Side-chain replacements in a nanobody against a universal stress protein

The starting design was a nanobody (VHH) of 126 residues with no confidently predicted way of sitting on its target, a universal stress protein from an uncultured delta proteobacterium, or possibly one domain of it. All structures and outcomes here were computed, with designs judged at their predicted interface, and none was measured.

Target sequence: MKPIKKIICPVDVYDFQPEAAEYALTLANALEAKILVVYVLEPVPPRYIEGYAFRIEAEEKKMLQNAETKMAEVMSHFCSICQDKGEVVVGYAADKILEIAKDRDGDIIVMASHCRSLVCRAVHGSVTNQVLANSNIPVLVVYPEEK

Starting nanobody: QVQLQESGGGLVMTGGSLRLSCAVSGRSFDNYIIAWFRQAPGKEREFVSGMLWSIGRTYSADSVKDRFTISRDKTKNTVYLQMNSLKPEDTAVYYCAAVSYLDLDNVPDPSQYDYWGQGTQVTVSS

Predicted structure:
């Protein structure tokens, strides 16, 4: 078993639940591992507008810029402890998380789930379930406390 | 920095086919548009086809969209331009170019692209 040196920590920058990132940091400190914090922004389907067929979808560009700003806010609060920048990547959430874990030589994925029940997971927790079903590396799922 | 290297140019007869390759290296380019431009003698550089690397979304000029196909091989970090049914009007130097999606407003505008390859000549003869 190889040591854990790289932790992949997917987050939602618009509904940030710090518990998964805090567990990732605890593991990173204990194992002398690095953390890659990542947010996957799902794309907007392209729309044809006559005369503007080749313009970058302004809505999608604004969404990416906003997500980068939100990631910076998350990392400034979180990065008082670490120096990682965090990354925003366009893609489909579960597929991109698994791709990043493979491409960046991740050793473990640490992620949050808001769904504790099987019914909730069937309706709302599909990203976590897809990651669990298809990951070739360990996945640590953190269930934040409900209010 | 992103580095781009074209290959696959050459001489081909009218009606023939050719595949250009653009090997991409350097930094992460997940959120980059990788695009092909061409420049015929005495003409301005014009957009041919492009792709957002992260999801494979494609953009193609109307003049070539029925004959040219852009694709990628993620294991080789390479973008391809498959050119079919070639015409003498397709004769040009073909360039691979790249820019971050955040820095681009208009895909066909070559002035917005930060990184360029050296170009590869395509010549289509009668």
């Amino acid at each position: 078993m190889k040591p854990i040196k790289k932790i992949i920590c997917p987050v939602d920058v618009y509904d940030f639940q710090p518990e998964a990132a805090e567990y990732a940091l605890t593991l990173a400190n204990a194992l002398e591992a690095k953390i890659l914090v990542v947010y996957v922004l799902e794309p907007v389907p392209p729309r044809y507008i006559e005369g503007y067929a080749f313009r970058i979808e302004a809505e999608e560009k604004k969404m990416l810029q906003n997500a980068e700003t939100k990631m910076a806010e998350v990392m400034s609060h979180f990065c008082s402890i670490c120096q990682d920048k965090g990354e925003v990547v366009v893609g489909y959430a579960a597929d991109k998380i698994l791709e990043i874990a493979k491409d960046r030589d991740g050793d473990i994925i640490v992620m949050a789930s808001h769904c504790r029940s099987l019914v909730c997971r069937a309706v709302h927790g599909s990203v976590t379930n897809q990651v669990l079903a298809n990951s070739n590396i360990p996945v640590l799922v953190v269930y934040p406390e409900e209010k | 920095q992103v580095q781009l290297q074209e290959s696959g140019g050459g001489l081909v007869m009218t009606g023939g086919s050719l595949r250009l390759s653009c090997a991409v290296s350097g930094r992460s380019f997940d959120n980059y548009i990788i695009a092909w431009f061409r420049q015929a003698p005495g003409k301005e550089r014009e957009f041919v086809s492009g792709m957002l690397w992260s999801i494979g979304r494609t953009y193609s000029a109307d003049s070539v969209k029925d004959r040219f196909t852009i694709s990628r091989d993620k294991t080789k970090n390479t973008v391809y331009l498959q050119m079919n049914s070639l015409k003498p009007e397709d004769t040009a130097v073909y360039y691979c170019a790249a820019v971050s999606y955040l820095d681009l407003d208009n895909v066909p505008d070559p002035s917005q692209y930060d990184y360029w390859g050296q170009g590869t000549q395509v010549t289509v003869s009668s």

Numbering runs sequentially along each chain rather than by an antibody scheme. Replacements were always in the nanobody, each variant being built on the current lead and compared with it.

The first variant put threonine in place of Ser28 in CDR1 and glutamine in place of Asp105 in CDR3; neither old residue had contacts that could be trusted. It ranked far higher and became the current lead. In the now confident pose, Thr28 hydrogen-bonded to the target's Arg104, while Gln105 only grazed the target's Phe54 and Lys61. Removing a negative charge near an acidic helix may have helped, but neither replacement could be credited alone.

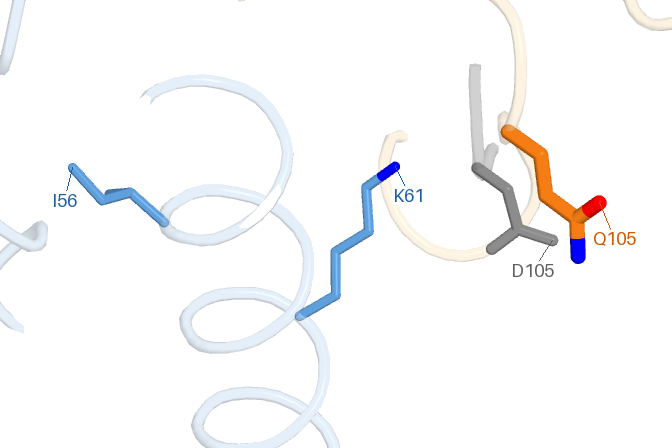
Glutamine in place of Asp105 near the target's Ile56 and Lys61, with the old side chain gray, the new one orange and target residues blue. Each close-up shows one of several predicted models, with close polar atoms joined by dashes; the description keeps to bonds found in a majority of the models.

Next came alanine in place of Thr28, the partner of the target's Arg104, and histidine in place of Arg57, a CDR2 residue salt-bridged to the target's Glu57 and Glu60. This ranked far lower and was dropped. No reliable pose emerged. Alanine lacks a hydroxyl, and histidine is shorter than arginine and mostly neutral, so either lost interaction could have mattered.

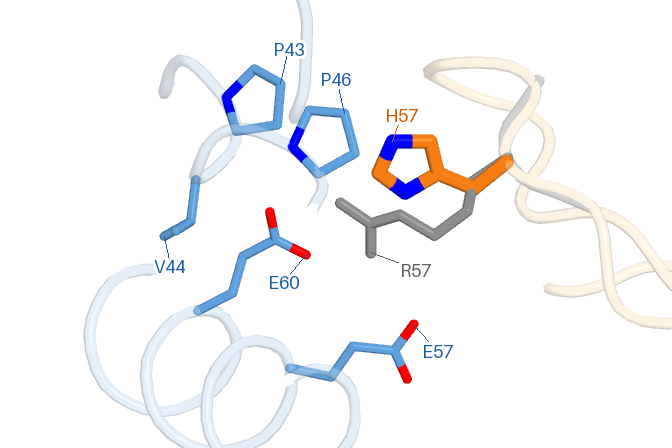
Histidine in place of Arg57, overlaid on the earlier pose, near the target's Glu57 and Glu60.

Phenylalanine was then tried in place of Leu52, which made no consistent contact from CDR2. The variant ranked higher and took over as the current lead. Phe52 packed against Val90 on a target strand, probably because the ring reached nonpolar surface that leucine could not. The nanobody's Ser54 also gained a hydrogen bond to the target's Lys96, while Thr28 lost its bond to the target's Arg104.

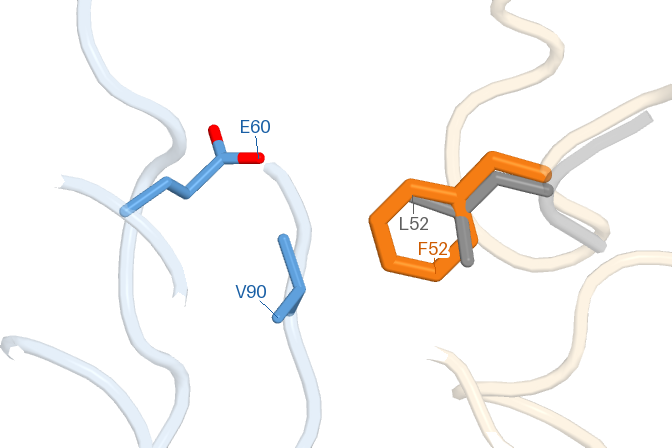
Phenylalanine in place of Leu52, with the target's Glu60 and Val90.

Another variant had valine in place of both Phe52 and Tyr101. The former rested on the target's Val90; the latter, in CDR3, packed against the target's Glu60 and Lys61 and hydrogen-bonded to that glutamate. The pair ranked far lower and was discarded. Its placement was uncertain, perhaps because valine was too short to fill the space left by one or both rings.

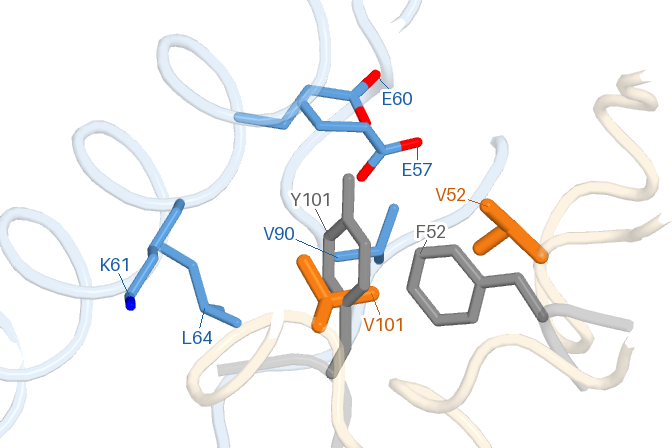
Valine in place of Tyr101 and Phe52, with the target's Glu57, Glu60, Lys61, Leu64 and Val90.

Threonine went in place of Gln105, which only brushed the target's Lys61. The ranking fell a long way, so glutamine stayed. Thr105 skimmed the target's Phe54 and Lys61, and the nanobody's Arg57 lost its salt bridge to the target's Glu57. A branched side chain may have shifted the loop, but such faint contacts did not explain the size of the fall.

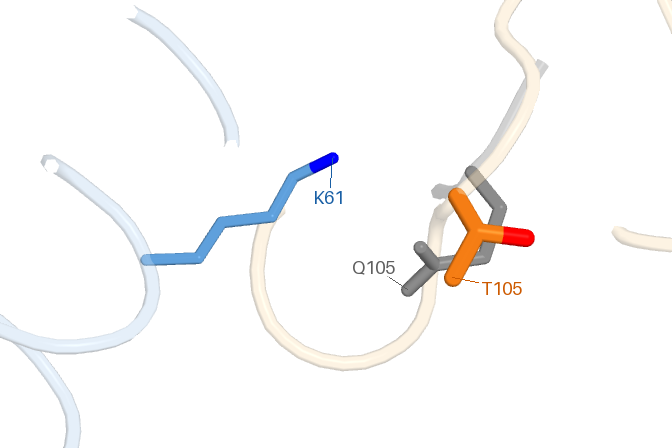
Threonine in place of Gln105, beside the target's Lys61.

Two CDR3 replacements followed: isoleucine in place of Val99, which had no stable target contact, and leucine in place of Tyr101, which lay against the target's Glu60 and Lys61 and hydrogen-bonded to the former. This variant ranked higher, and both were carried forward. Ile99 still made no steady contact, but Leu101 packed along the target's Glu57, Glu60, Lys61 and Leu64. The nanobody's Asn31 gained packing on the target's Leu64, as did Leu104 on the target's Glu57, while Leu102 lost its packing on the target's Lys61. Leucine plausibly suited the carbon stems of these charged helix residues, though an indirect contribution from Ile99 could not be excluded.

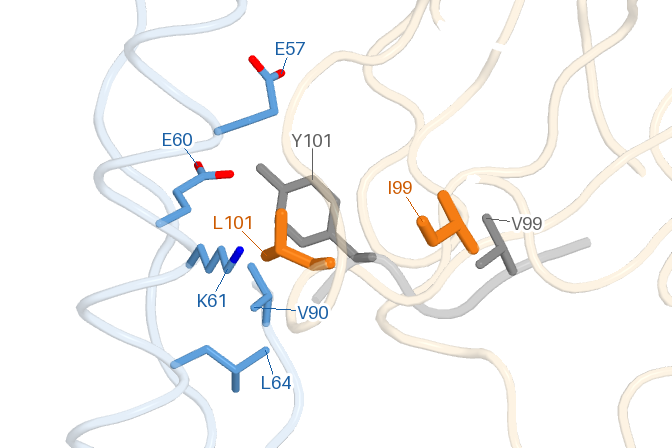
Leucine in place of Tyr101 and isoleucine in place of Val99, with the target's Glu57, Glu60, Lys61, Leu64 and Val90.

The next pairing was threonine in place of Arg57, by then salt-bridged to the target's Glu60, and valine in place of Leu104, which packed on the target's Glu57 and made a backbone hydrogen bond to its Lys61. It ranked far below the current lead. Val104 preserved those contacts, but Thr57 had no lasting partner. The nanobody's Asp30 gained a salt bridge to the target's Lys96, while Ser54, Ile55 and Tyr59 each lost a contact. This pattern suggested that losing arginine loosened CDR2, although it was not tested alone.

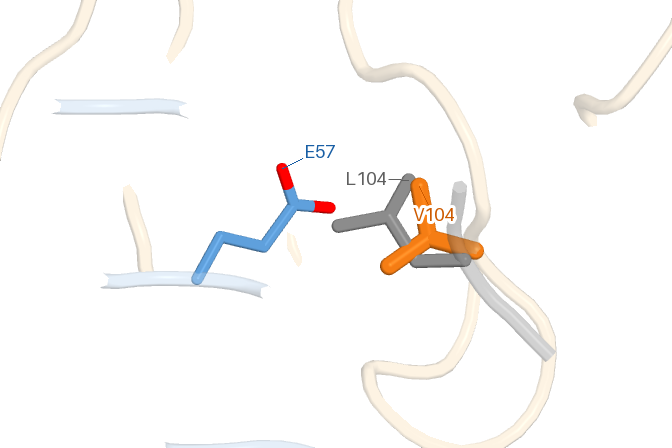
Valine in place of Leu104, next to the target's Glu57.

Serine in place of Phe52, the ring on the target's Val90, was combined with phenylalanine in place of Leu104, which touched the target's Glu57 and Lys61. Again the result ranked far lower. The complex could not be modelled confidently; serine may have left a gap, or the new ring may have crowded the helix.

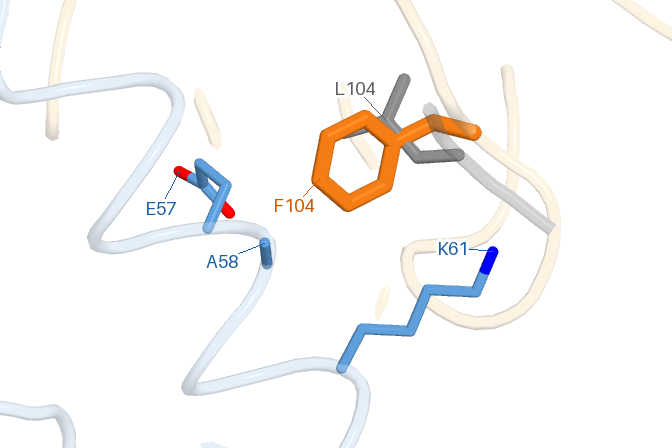
Phenylalanine in place of Leu104, with the target's Glu57, Ala58 and Lys61.

Glycine was put in place of Ser54, which hydrogen-bonded to the target's Val90 backbone and Lys96, along with phenylalanine in place of Leu101, which lay along the helix. The current lead held, as this variant ranked far lower. Gly54 kept only the backbone bond to the target's Lys96. Phe101 packed on the target's Glu57, Glu60 and Lys61 but missed Leu64, and the packing gained earlier by the nanobody's Asn31 and Leu104 disappeared. The missing hydroxyl and a poorer fit of the ring were both plausible causes.

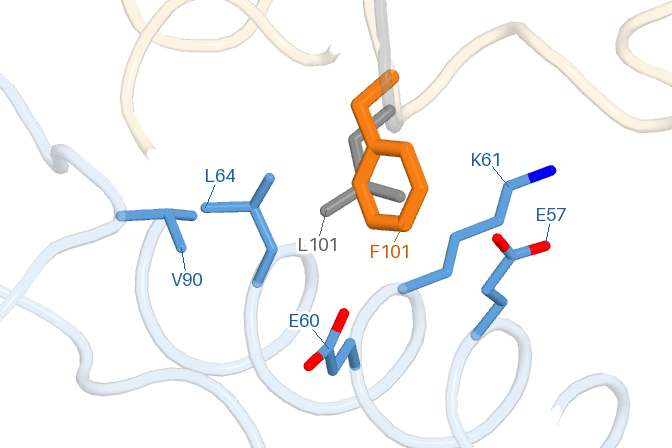
Phenylalanine in place of Leu101, with the target's Glu57, Glu60, Lys61, Leu64 and Val90.

A single replacement put glutamine in place of Phe52, the residue packed on the target's Val90. It ranked lower and was set aside. Gln52 scarcely reached that valine, Ile55 lost its packing there, and Ser54 lost its backbone bond to the target's Lys96. The nanobody's Asp30 switched its salt bridge from the target's Arg104 to Lys96. A flexible polar side chain apparently could not seat CDR2 as the ring had.

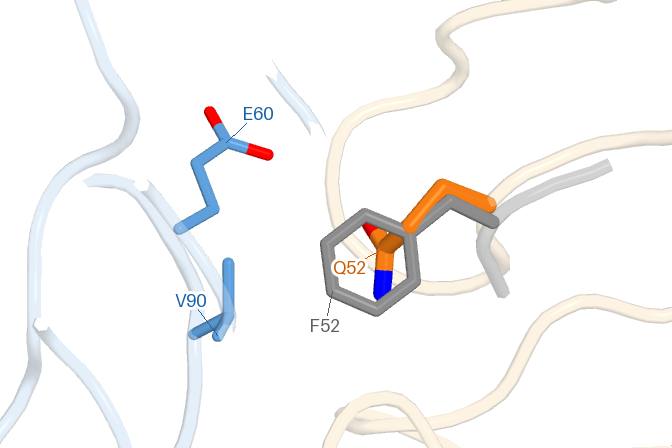
Glutamine in place of Phe52, with the target's Glu60 and Val90.

Lysine was tried in place of Ser54, the hydrogen-bonding partner of the target's Val90 and Lys96. This ranked far lower, leaving serine in the current lead. No dependable pose was found. Lysine was probably too long for the spot, and would have brought positive charge toward the target's Lys96.

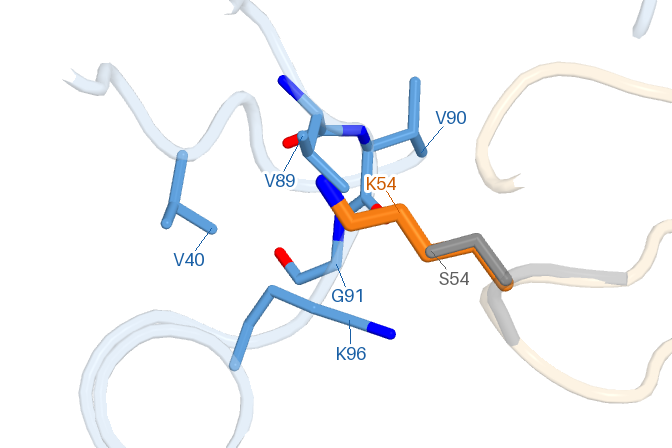
Lysine in place of Ser54, overlaid on the earlier pose, near the target's Val89, Val90 and Lys96.

Serine in place of Asn31 came together with phenylalanine in place of Leu102. The asparagine had packed on the target's Leu64 and hydrogen-bonded to the backbone of its Val88 and Val90, while the leucine rested on the target's Leu64 and Gln65. The variant fell far down the ranking and was not kept. Its pose was unresolved. Serine may have been unable to bridge the strand as the amide did, or the ring may have been too bulky.

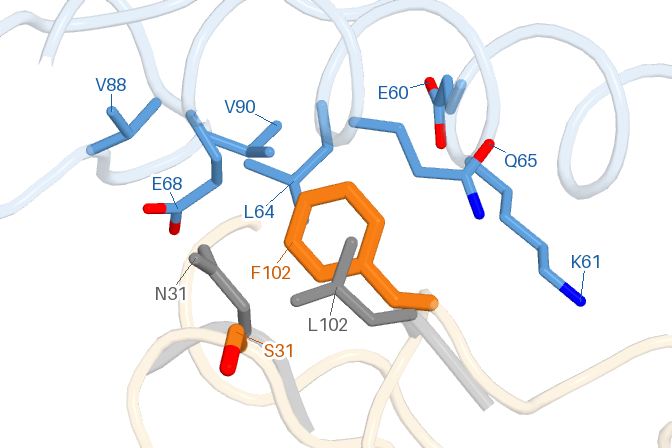
Phenylalanine in place of Leu102 and serine in place of Asn31, overlaid on the earlier pose, near the target's Leu64, Gln65, Val88 and Val90.

Aspartate then went in place of Ser54, with its bonds to the target's Val90 and Lys96. It too ranked far below the current lead. Asp54 did form a salt bridge with that lysine, but serine's hydrogen bonds were gone, and neighboring Ile55 no longer packed on the target's Val90. A carboxylate cannot donate a hydrogen bond to a backbone carbonyl, so the small hydroxyl seemed to matter more than matching charge.

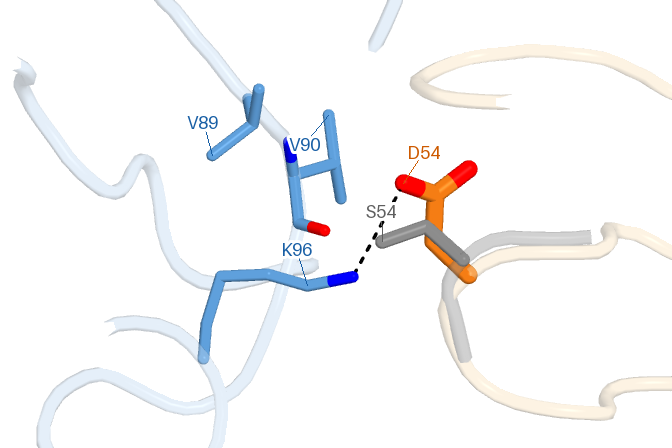
Aspartate in place of Ser54, with the target's Val89, Val90 and Lys96.

Histidine in place of Asn31, which bonded to the target's strand backbone, was paired with tyrosine in place of Phe52, which packed on the target's Val90. A far lower ranking ruled the pair out. The model gave no trustworthy placement. Histidine could have upset the hydrogen-bond geometry, or tyrosine's hydroxyl could have lacked room.

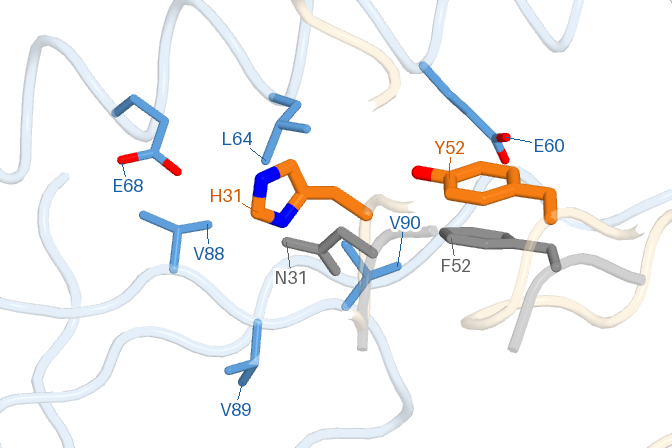
Histidine in place of Asn31 and tyrosine in place of Phe52, near the target's Leu64, Val88 and Val90.

Leucine returned in place of Phe52, alongside arginine in place of Ile55. Both old residues packed on the target's Val90, and the isoleucine also touched its Pro43 and Tyr92. This ranked far lower and was abandoned. There was no confident pose. Since earlier designs had docked with Leu52, suspicion fell more on putting a charge into a nonpolar patch, though the effects were not separated.

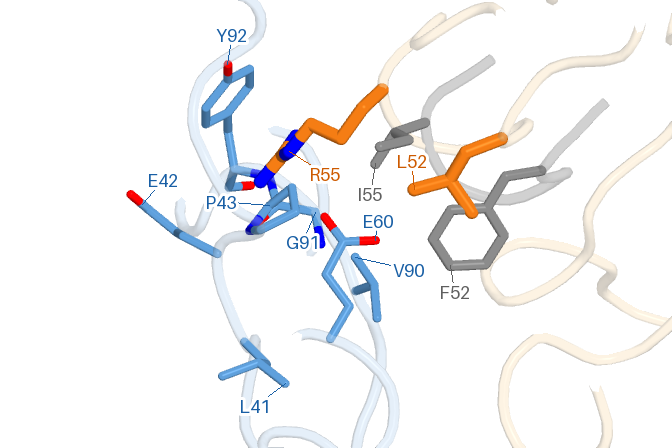
Arginine in place of Ile55 and leucine in place of Phe52, near the target's Pro43, Val90 and Tyr92.

Lysine was put in place of Arg57, salt-bridged to the target's Glu60, and valine in place of Tyr59, which packed against and hydrogen-bonded to the target's Glu57. The variant ranked far lower and was not adopted. It had no settled pose. Lysine kept the charge without arginine's broad hydrogen-bonding group, and valine removed both ring and hydroxyl; either might have weakened the predicted hold on the helix.

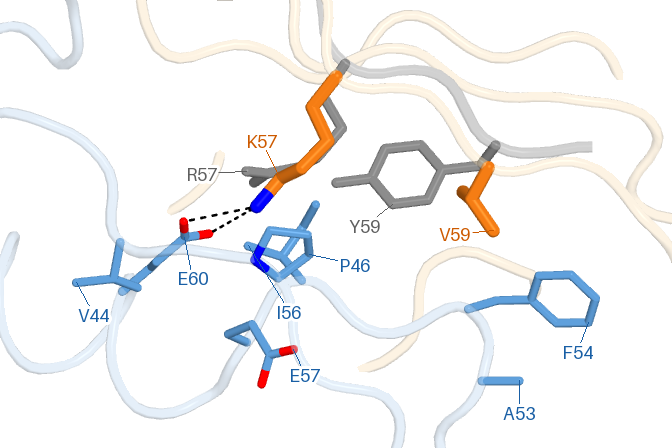
Lysine in place of Arg57 and valine in place of Tyr59, near the target's Ile56, Glu57 and Glu60.

The best design overall was the variant that introduced Ile99 and Leu101, while retaining Thr28, Phe52 and Gln105. It ranked far higher than the start and had a confidently predicted interface.

Final nanobody: QVQLQESGGGLVMTGGSLRLSCAVSGRTFDNYIIAWFRQAPGKEREFVSGMFWSIGRTYSADSVKDRFTISRDKTKNTVYLQMNSLKPEDTAVYYCAAISLLDLQNVPDPSQYDYWGQGTQVTVSS

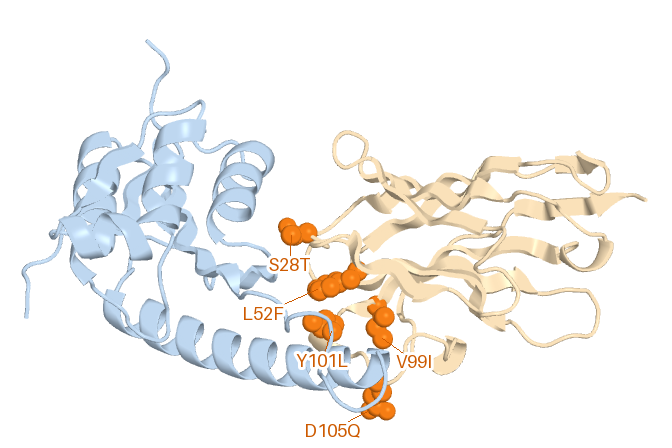
The whole final complex, with the target pale blue, the nanobody pale orange and side chains that differ from the start as orange spheres.

Overall, the predictions favored a binder spanning the target's helix from Glu57 to Gln65 and its strand from Val88 to Val90. Along the helix, the favored nanobody had leucines at 101, 102 and 104 for packing, with Arg57 and Tyr59 engaging the target's glutamates. At the strand, it had Asn31 and Ser54 for hydrogen bonds to the backbone, and Phe52 and Ile55 to cover the target's Val90. At the edge, the nanobody's Asp30 and framework Lys74 paired with the target's Arg104 and Glu99, respectively, though each also lay near a like charge.

The clearest things to avoid, from single replacements, were a charged side chain at nanobody position 54, glutamine at 52 and threonine at 105. Paired replacements argued more tentatively against rings in place of the CDR3 leucines, a charge at 55, and giving up Asn31, Arg57 or Tyr59. The predictions favored close nonpolar packing and well-placed hydrogen bonds over a new salt bridge gained at their expense.